Target, the host cell attachment-required protein from unclassified Gammaproteobacteria: MSIWVLVADASRVRLFKALKRNGPLEELRDWTHPESRLHESDLVTDGGGSNSGPGGRHGVAADPVHKPAEAERFAHELVQDLEKARSEGAFSRIYLVASPKVLGLLRKQASTELFDRVSGEIAKDLTTHSAEEIRKQLPPHL

Starting nanobody, numbered sequentially along its chain: QVQLQESGGGLVQPGGSLRLSCAASGTSSSIIIMGWYRQAPGKERELVASILGNRFIYYAESVEGRFTISRDNVKNTLYLQMNSLKPEDTAMYYCRDEIRESWGQGTQVTVSS

The predicted pose of the binder on its target:
């Protein structure tokens, strides 16, 4: 039985594993999403030039596709990766830890099969916390 | 059984570039978590870069900004683009399936003048 604890914000994914239901978390890896590391201004400051006017590049950068689409794209890609991990048997149970906004996006995109594996959720952004601090927020029995 | 085969290593001068490939076989699906590791003589294997899916990426501090990990799911192949190579990057490079804990046989990268 593999128990995962996934801790995320809109740009970073931290993955933990629990070997025992009452035991500590072991951090496997953390990752970042490359588009989240590219600030909106970085995209509009490339040498392309013609979009730099009031309605041009800044308007494109303020386009809902760029800002709310980043969070939705993040959630979509993360859910796709979790669905694949589920189908390959990487975990039997998963806990999701993220802000209410990120959790909402993940729930909207998760299949029934993935949702059935979610054993708990914590609606807090704990991405900067230690494994021990995160463990204290989770049920004593995972 | 998943089999991993690295290629693309070689001898290169400092400042040069190499692109490593890791072809996966023995599975019809792409591998969800993969990593590149390296091992210099007399040292322990160390993680260099990792990818979850296609876009969630980790780099070791020593290579960030110089190395780029990527993958091609159609070819079931993981890549490591190595730029601005230094003598300290000399090592045997391995790819790994992080879930199945399977290793490739490695490809040698040697950076020397």
């Amino acid at each position: 039985m593999s128990i995962w604890v996934l801790v995320a914000d809109a740009s970073r994914v931290r993955l933990f594993k629990a070997l025992k239901r009452n035991g500590p978390l072991e951090e496997l890896r953390d990752w970042t999403h490359p588009e989240s590391r590219l600030h909106e201004s970085d995209l509009v400051t490339d040498g392309g030039g013609s979009n730099s006017g009031p309605g041009g590049r800044h308007g494109v950068a303020a386009d809902p596709v760029h800002k709310p689409a980043e969070a939705e794209r993040f959630a979509h890609e993360l859910v796709q990766d979790l669905e694949k991990a589920r189908s390959e048997g990487a975990f039997s149970r998963i806990y999701l830890v993220a802000s209410p906004k990120v959790l909402g996006l993940l729930r909207k995109q998760a299949s029934t099969e993935l949702f059935d594996r979610v054993s708990g959720e914590i609606a807090k952004d704990l991405t900067t916390h230690s494994a021990e601090e995160i463990r204290k927020q989770l049920p004593p029995h995972l | 059984q998943v089999q991993l085969q690295e290629s693309g290593g070689g001898l290169v001068q400092p400042g040069g570039s190499l692109r490593l490939s890791c072809a996966a076989s023995g599975t019809s699906s792409s591998i969800i978590i993969m990593g590149w590791y390296r091992q210099a003589p007399g040292k322990e294997r160390e993680l260099v870069a990792s990818i979850l899916g296609n876009r969630f990426i980790y780099y070791a501090e020593s290579v960030e900004g110089r190395f780029t990990i990527s993958r091609d799911n159609v070819k079931n192949t993981l890549y490591l683009q190595m730029n601005s190579l230094k003598p300290e990057d000399t090592a045997m490079y391995y790819c790994r399936d992080e879930i199945r804990e399977s290793w490739g046989q490695g490809t040698q990268v040697t950076v020397s003048s």

Every structure and outcome here is a computed prediction, not a laboratory measurement.

## Variant 1

Q: With the starting nanobody as the reference, what does I32R in CDR1 do?

A: Predicted binding is much weaker. I32 packs against the target's helical residues D81 and K84, but the arginine variant cannot be docked reliably. A long, charged side chain probably fits poorly against this helix.

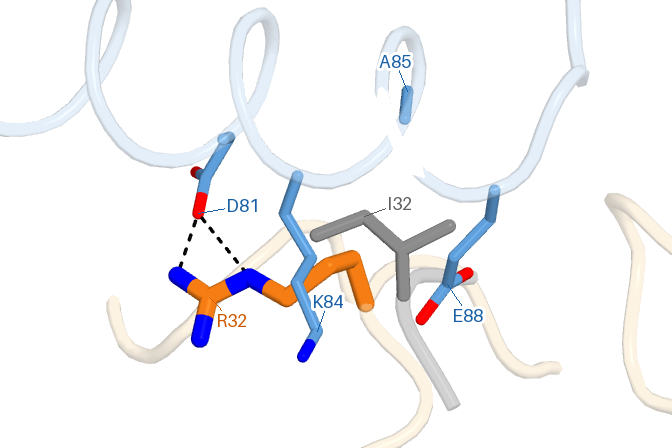
I32R near target D81, K84, A85 and E88, with the old side chain gray, the new one orange and target residues blue. These views use one predicted model apiece and draw its polar contacts as dashes; some don't hold up in repeat predictions, and the text doesn't count them.

## Variant 2

Q: How does E98G in CDR3 fare?

A: Predicted affinity is lower. E98 forms a salt bridge with the target's strand residue R29, whereas glycine keeps no consistent contact. Losing that charge pair is the likely cost.

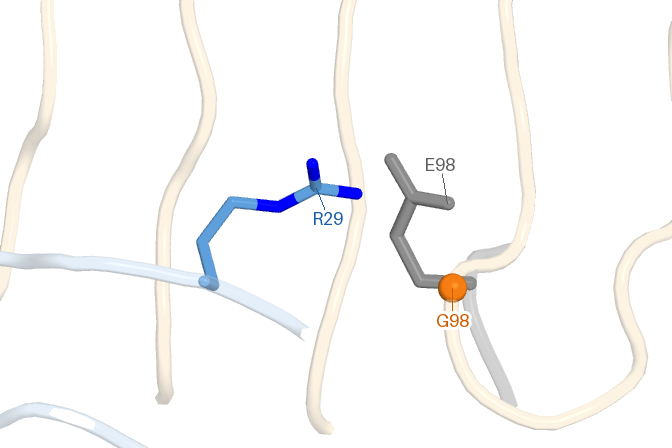
E98G beside target R29.

## Variant 3

Q: What follows from R55F and F56N in CDR2?

A: The pair is predicted to destabilize the complex greatly. R55 rests on target P34 and pairs with E77, while F56 nestles among target V13, W31, H33, F74, E77 and L78. The variant has no dependable placement. Removing the charge or making the pocket residue small and polar could each be responsible.

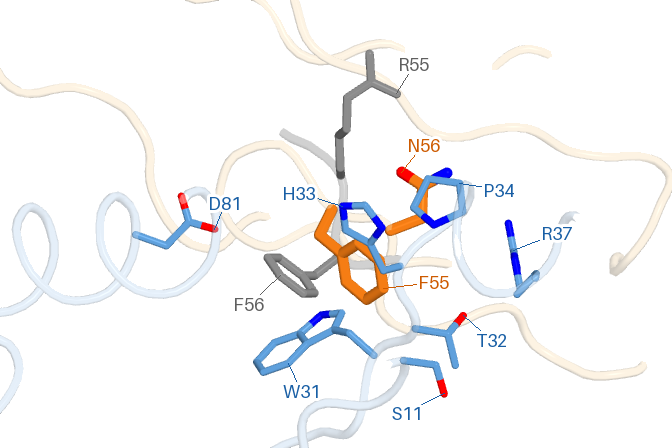
R55F and F56N laid onto the reference pose, near target W31, H33, P34 and D81.

## Variant 4

Q: How do R55K and I57T in CDR2 compare with the reference?

A: This variant is predicted to bind more tightly and becomes the reference. R55 touches target P34 and salt-bridges E77; K55 packs on E77 and keeps a positive charge nearby. T57 retains isoleucine's backbone-to-backbone hydrogen bond with target T32. These contacts do not explain the gain or assign it to either change.

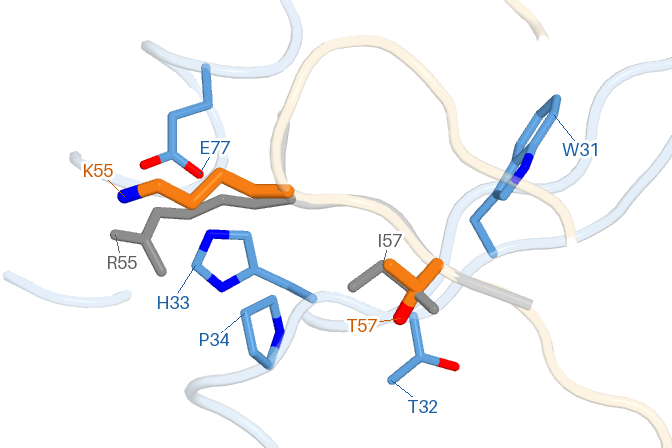
R55K and I57T near target T32, P34 and E77.

## Variant 5

Q: What happens with N54Y and F56W in CDR2?

A: The variant comes out far behind in the prediction. Position 54 only grazes target D81 with either side chain. Compared with F56, tryptophan gains target S11, R12 and T32 but gives up E77 and L78, and binder L52 loses D81. The larger ring may sit differently in the pocket, though N54Y could also contribute.

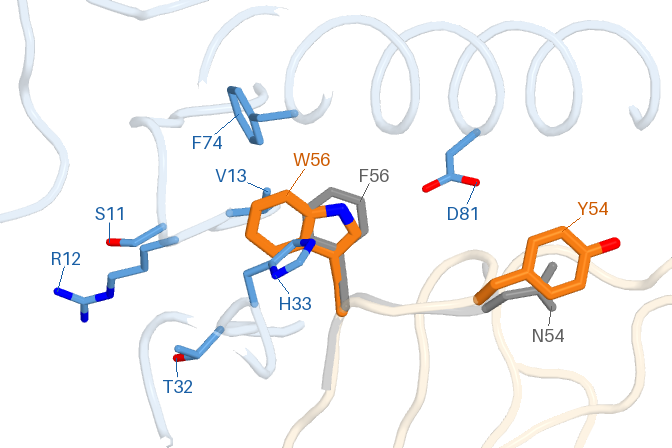
N54Y and F56W among target S11, R12, V13, H33, F74 and D81.

## Variant 6

Q: What is the effect of I31S and I32V in CDR1?

A: Predicted affinity is higher, and both changes join the reference. I31 has no lasting contact, while S31 brushes target E88. V32 keeps isoleucine's packing on target D81, K84 and A85, adding packing and a backbone hydrogen bond to E88, although binder S30 loses its hydrogen bond to K84. Smaller side chains may let the loop settle against the helix, but neither change is tested alone.

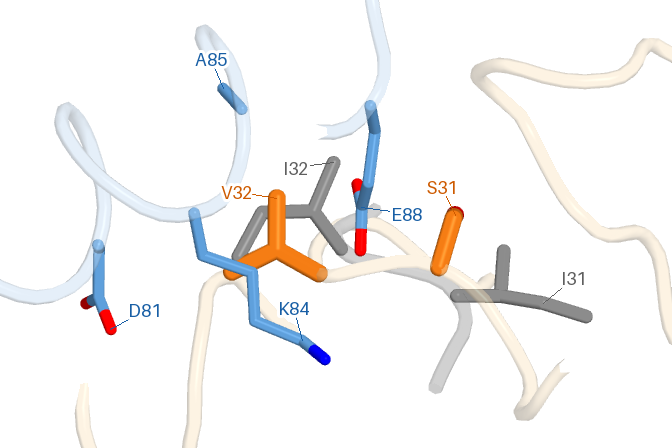
I31S and I32V beside target D81, K84, A85 and E88.

## Variant 7

Q: How does the nanobody respond to S31D in CDR1 with S50T in CDR2?

A: It is predicted to bind much more weakly. Where S31 grazes target E88, D31 presses a like charge against it, and binder V32 stops packing there. T50 packs on target R29 and W31 in place of serine's hydrogen bonds to them. Repulsion and lost hydrogen bonding are both plausible causes.

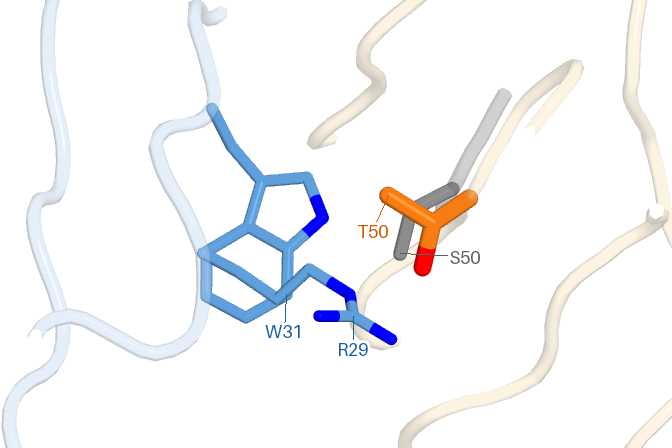
S50T beside target R29 and W31.

## Variant 8

Q: Where do S31G and I33L in CDR1 leave the design?

A: It falls behind in the prediction. G31, like serine, hardly meets target E88. I33 packs on target W4 and W31, but leucine reaches only W31. Binder T57 loses its backbone bond to target T32, and binder D97 approaches the like-charged E88. These shifts may outweigh new contacts from binder S30 to target K84 and binder R100 to E88.

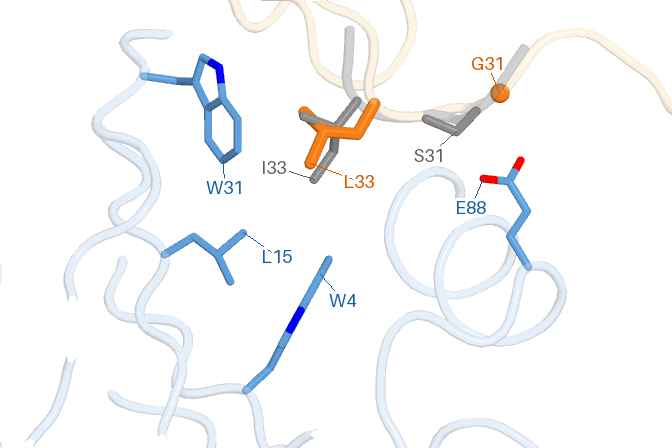
S31G and I33L near target W4, L15, W31 and E88.

## Variant 9

Q: What does Y58G in CDR2 do?

A: It is predicted to stabilize the complex and is carried into the reference. Tyrosine and glycine both just skim target D30 and W31, so contacts do not account for the result. Glycine may give the backbone more room or freedom beside the target's strand.

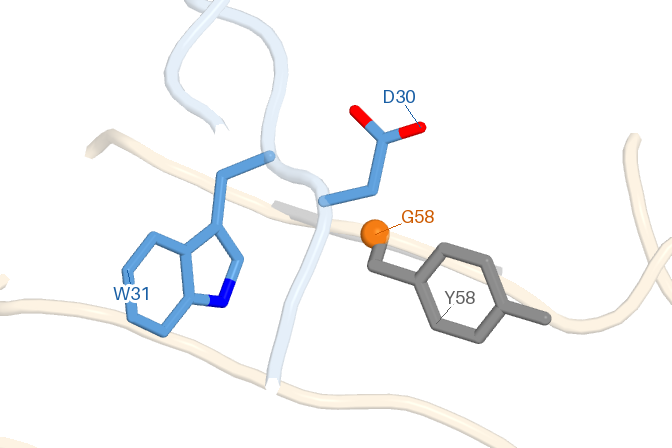
Y58G next to target D30 and W31.

## Variant 10

Q: How do L52M and G58H in CDR2 perform?

A: Predicted binding is weaker. M52 packs on target W31 and D81, as leucine does. H58 goes beyond glycine's faint contact, packing on W31 and hydrogen bonding to the backbone of target D30, but binder L47 loses target R29. Bulk at 58 or methionine's flexibility might offset the added contacts.

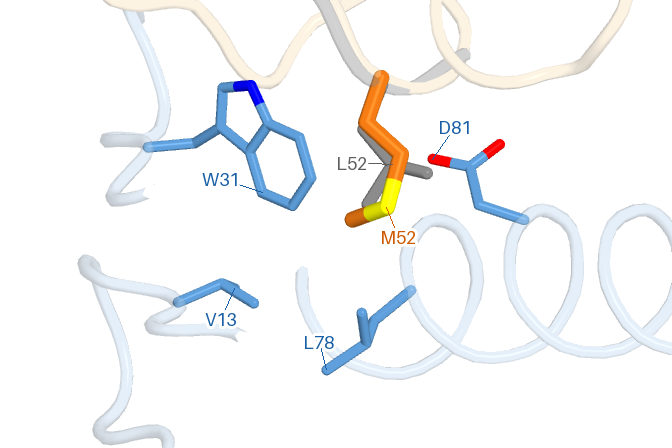
L52M among target V13, W31, L78 and D81.

## Variant 11

Q: What results from G58Y in CDR2 with E98M in CDR3?

A: Predicted affinity drops. Y58 packs on target R29, where glycine only skims D30 and W31. M98 loses glutamate's packing and salt bridge with R29. Binder Y37 and S50 also lose hydrogen bonds to R29, and binder I33 leaves target W4. The network around R29 appears disrupted, and either change could contribute.

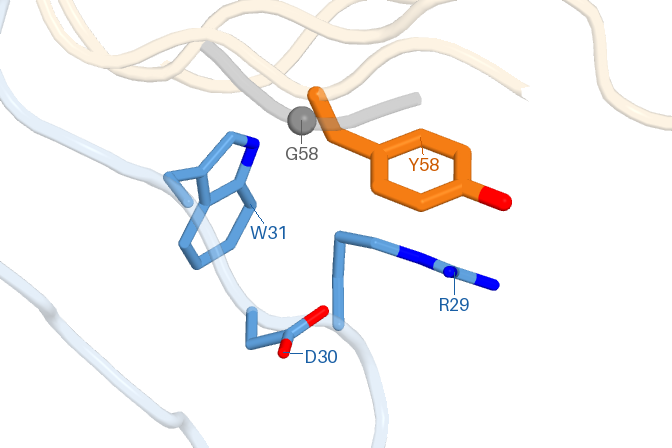
G58Y near target R29, D30 and W31.

## Variant 12

Q: What about E98Y in CDR3 alone?

A: The variant is predicted to bind more weakly. Tyrosine packs on target L28 and R29 but cannot form glutamate's salt bridge. Binder S50 loses its hydrogen bond to R29, and binder I99 loses target A85. Together with the glycine and methionine variants, this suggests that the negative charge matters more than bulk.

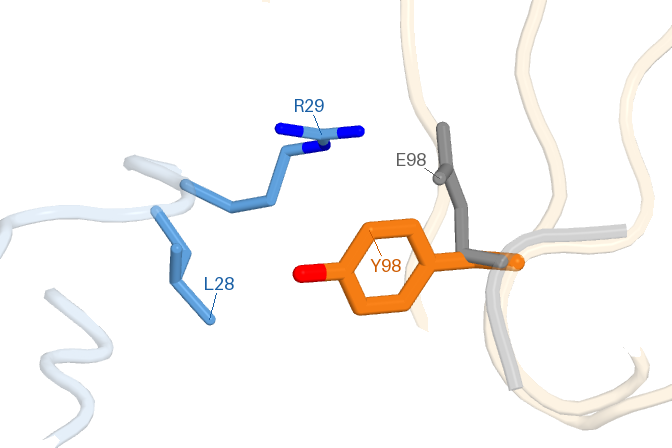
E98Y beside target L28 and R29.

## Variant 13

Q: How does V32Y in CDR1 fare with T57I in CDR2?

A: Predicted binding is far weaker. V32 lies against target D81, K84, A85 and E88, and T57 shares a backbone bond with target T32; the variant yields no trustworthy arrangement. Isoleucine makes that same bond in the starting design, so tyrosine's bulk is the likelier problem, though it is not isolated.

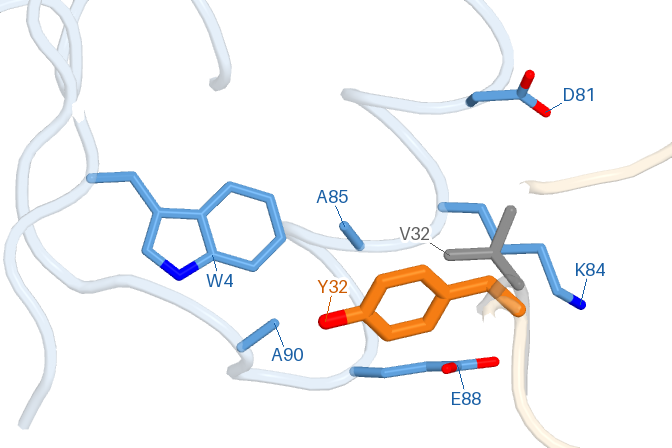
V32Y among target W4, D81, K84, A85, E88 and A90.

## Variant 14

Q: What does V32H in CDR1 do by itself?

A: It comes out behind in the prediction. Histidine adds a hydrogen bond to target D81, still packs on D81 and K84, and keeps the backbone bond to E88. However, it loses valine's packing on A85 and E88. A compact nonpolar fit seems worth more here than another polar contact.

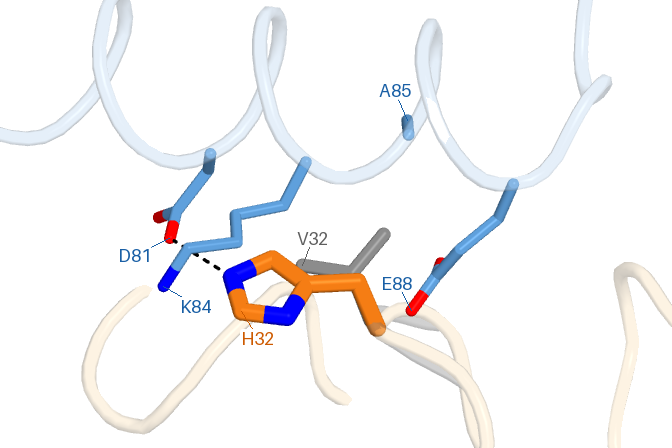
V32H against target D81, K84, A85 and E88.

## Variant 15

Q: What is the outcome of S31R in CDR1 with I51W in CDR2?

A: The pair is predicted to destabilize the complex substantially. Before and after, position 31 only grazes target E88, and position 51 target W31. Binder V32 loses its packing and backbone bond with E88, and binder S50 its hydrogen bond to target R29. Binder S30 gains a hydrogen bond to E88 and binder E64 a salt bridge with target R37, suggesting that the added bulk shifts the nanobody.

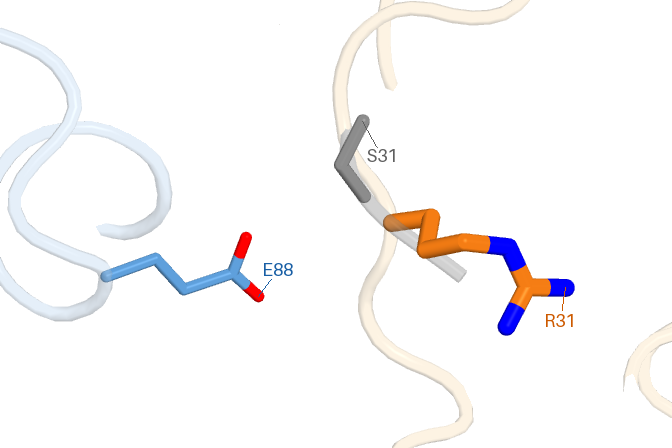
S31R near target E88, with the old binder laid onto the new pose.

## Variant 16

Q: How do G53N and G58D in CDR2 affect the design?

A: Predicted affinity is much lower. Both glycines make only slight contact, whereas N53 packs on and hydrogen bonds to target D81, and D58 packs on target D30 and W31. Meanwhile, binder F56 loses target E77 and L78, and binder E98 stops packing on R29. The new side chains may prop the interface apart, and D58 brings an acid near another acid.

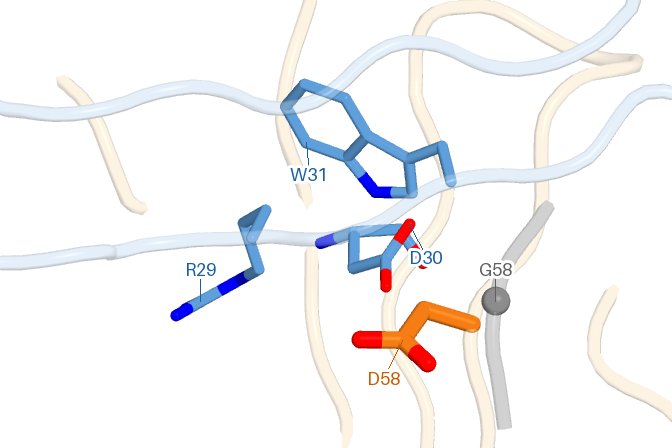
G58D beside target R29, D30 and W31.

## What the target favors

The best design is variant 9, which carries I31S, I32V, R55K, I57T and Y58G. It is predicted to bind much more tightly than the start, with a confidently modelled interface.

Its sequence: QVQLQESGGGLVQPGGSLRLSCAASGTSSSSVIMGWYRQAPGKERELVASILGNKFTGYAESVEGRFTISRDNVKNTLYLQMNSLKPEDTAMYYCRDEIRESWGQGTQVTVSS

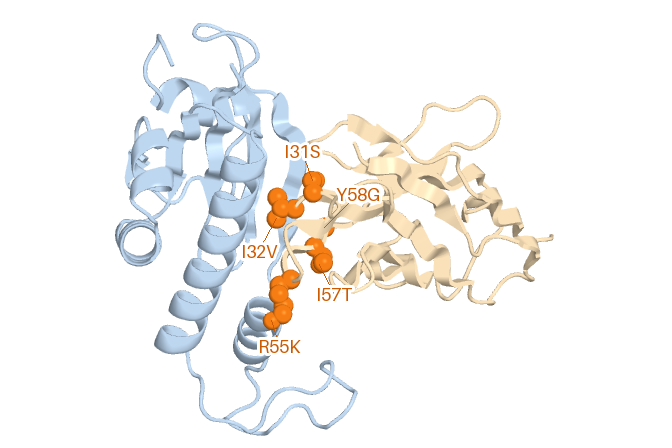
The final complex, with the target pale blue, the binder pale orange and side chains that differ from the start as orange spheres.

Against the target's helix, the predictions favor a compact nonpolar residue at binder position 32, with valine covering D81, K84, A85 and E88 and serine beside it at 31. Binder I33 packs on target W4 and W31, L52 on W31 and D81, and I99 on A85, E88 and A90. Phenylalanine at 56 suits the pocket lined by target V13, W31, F74 and L78, while K55 forms a salt bridge with target E77 in the final model.

Along the target's strand, the predictions favor glutamate at binder 98 to pair with R29, supported by hydrogen bonds from S50 and framework Y37 and packing from L47. Binder 57 supplies a backbone bond to target T32, and glycine is preferred at 58.

The predictions disfavor large side chains at binder 32, loss of the acid at 98 and tyrosine at 58. Evidence from paired changes also cautions against replacing F56, S50 or I33, placing an acid at 31 or 58, and enlarging 31, 51 or 53. Added contacts tend not to help when existing ones at target R29, E88 or the pocket are lost.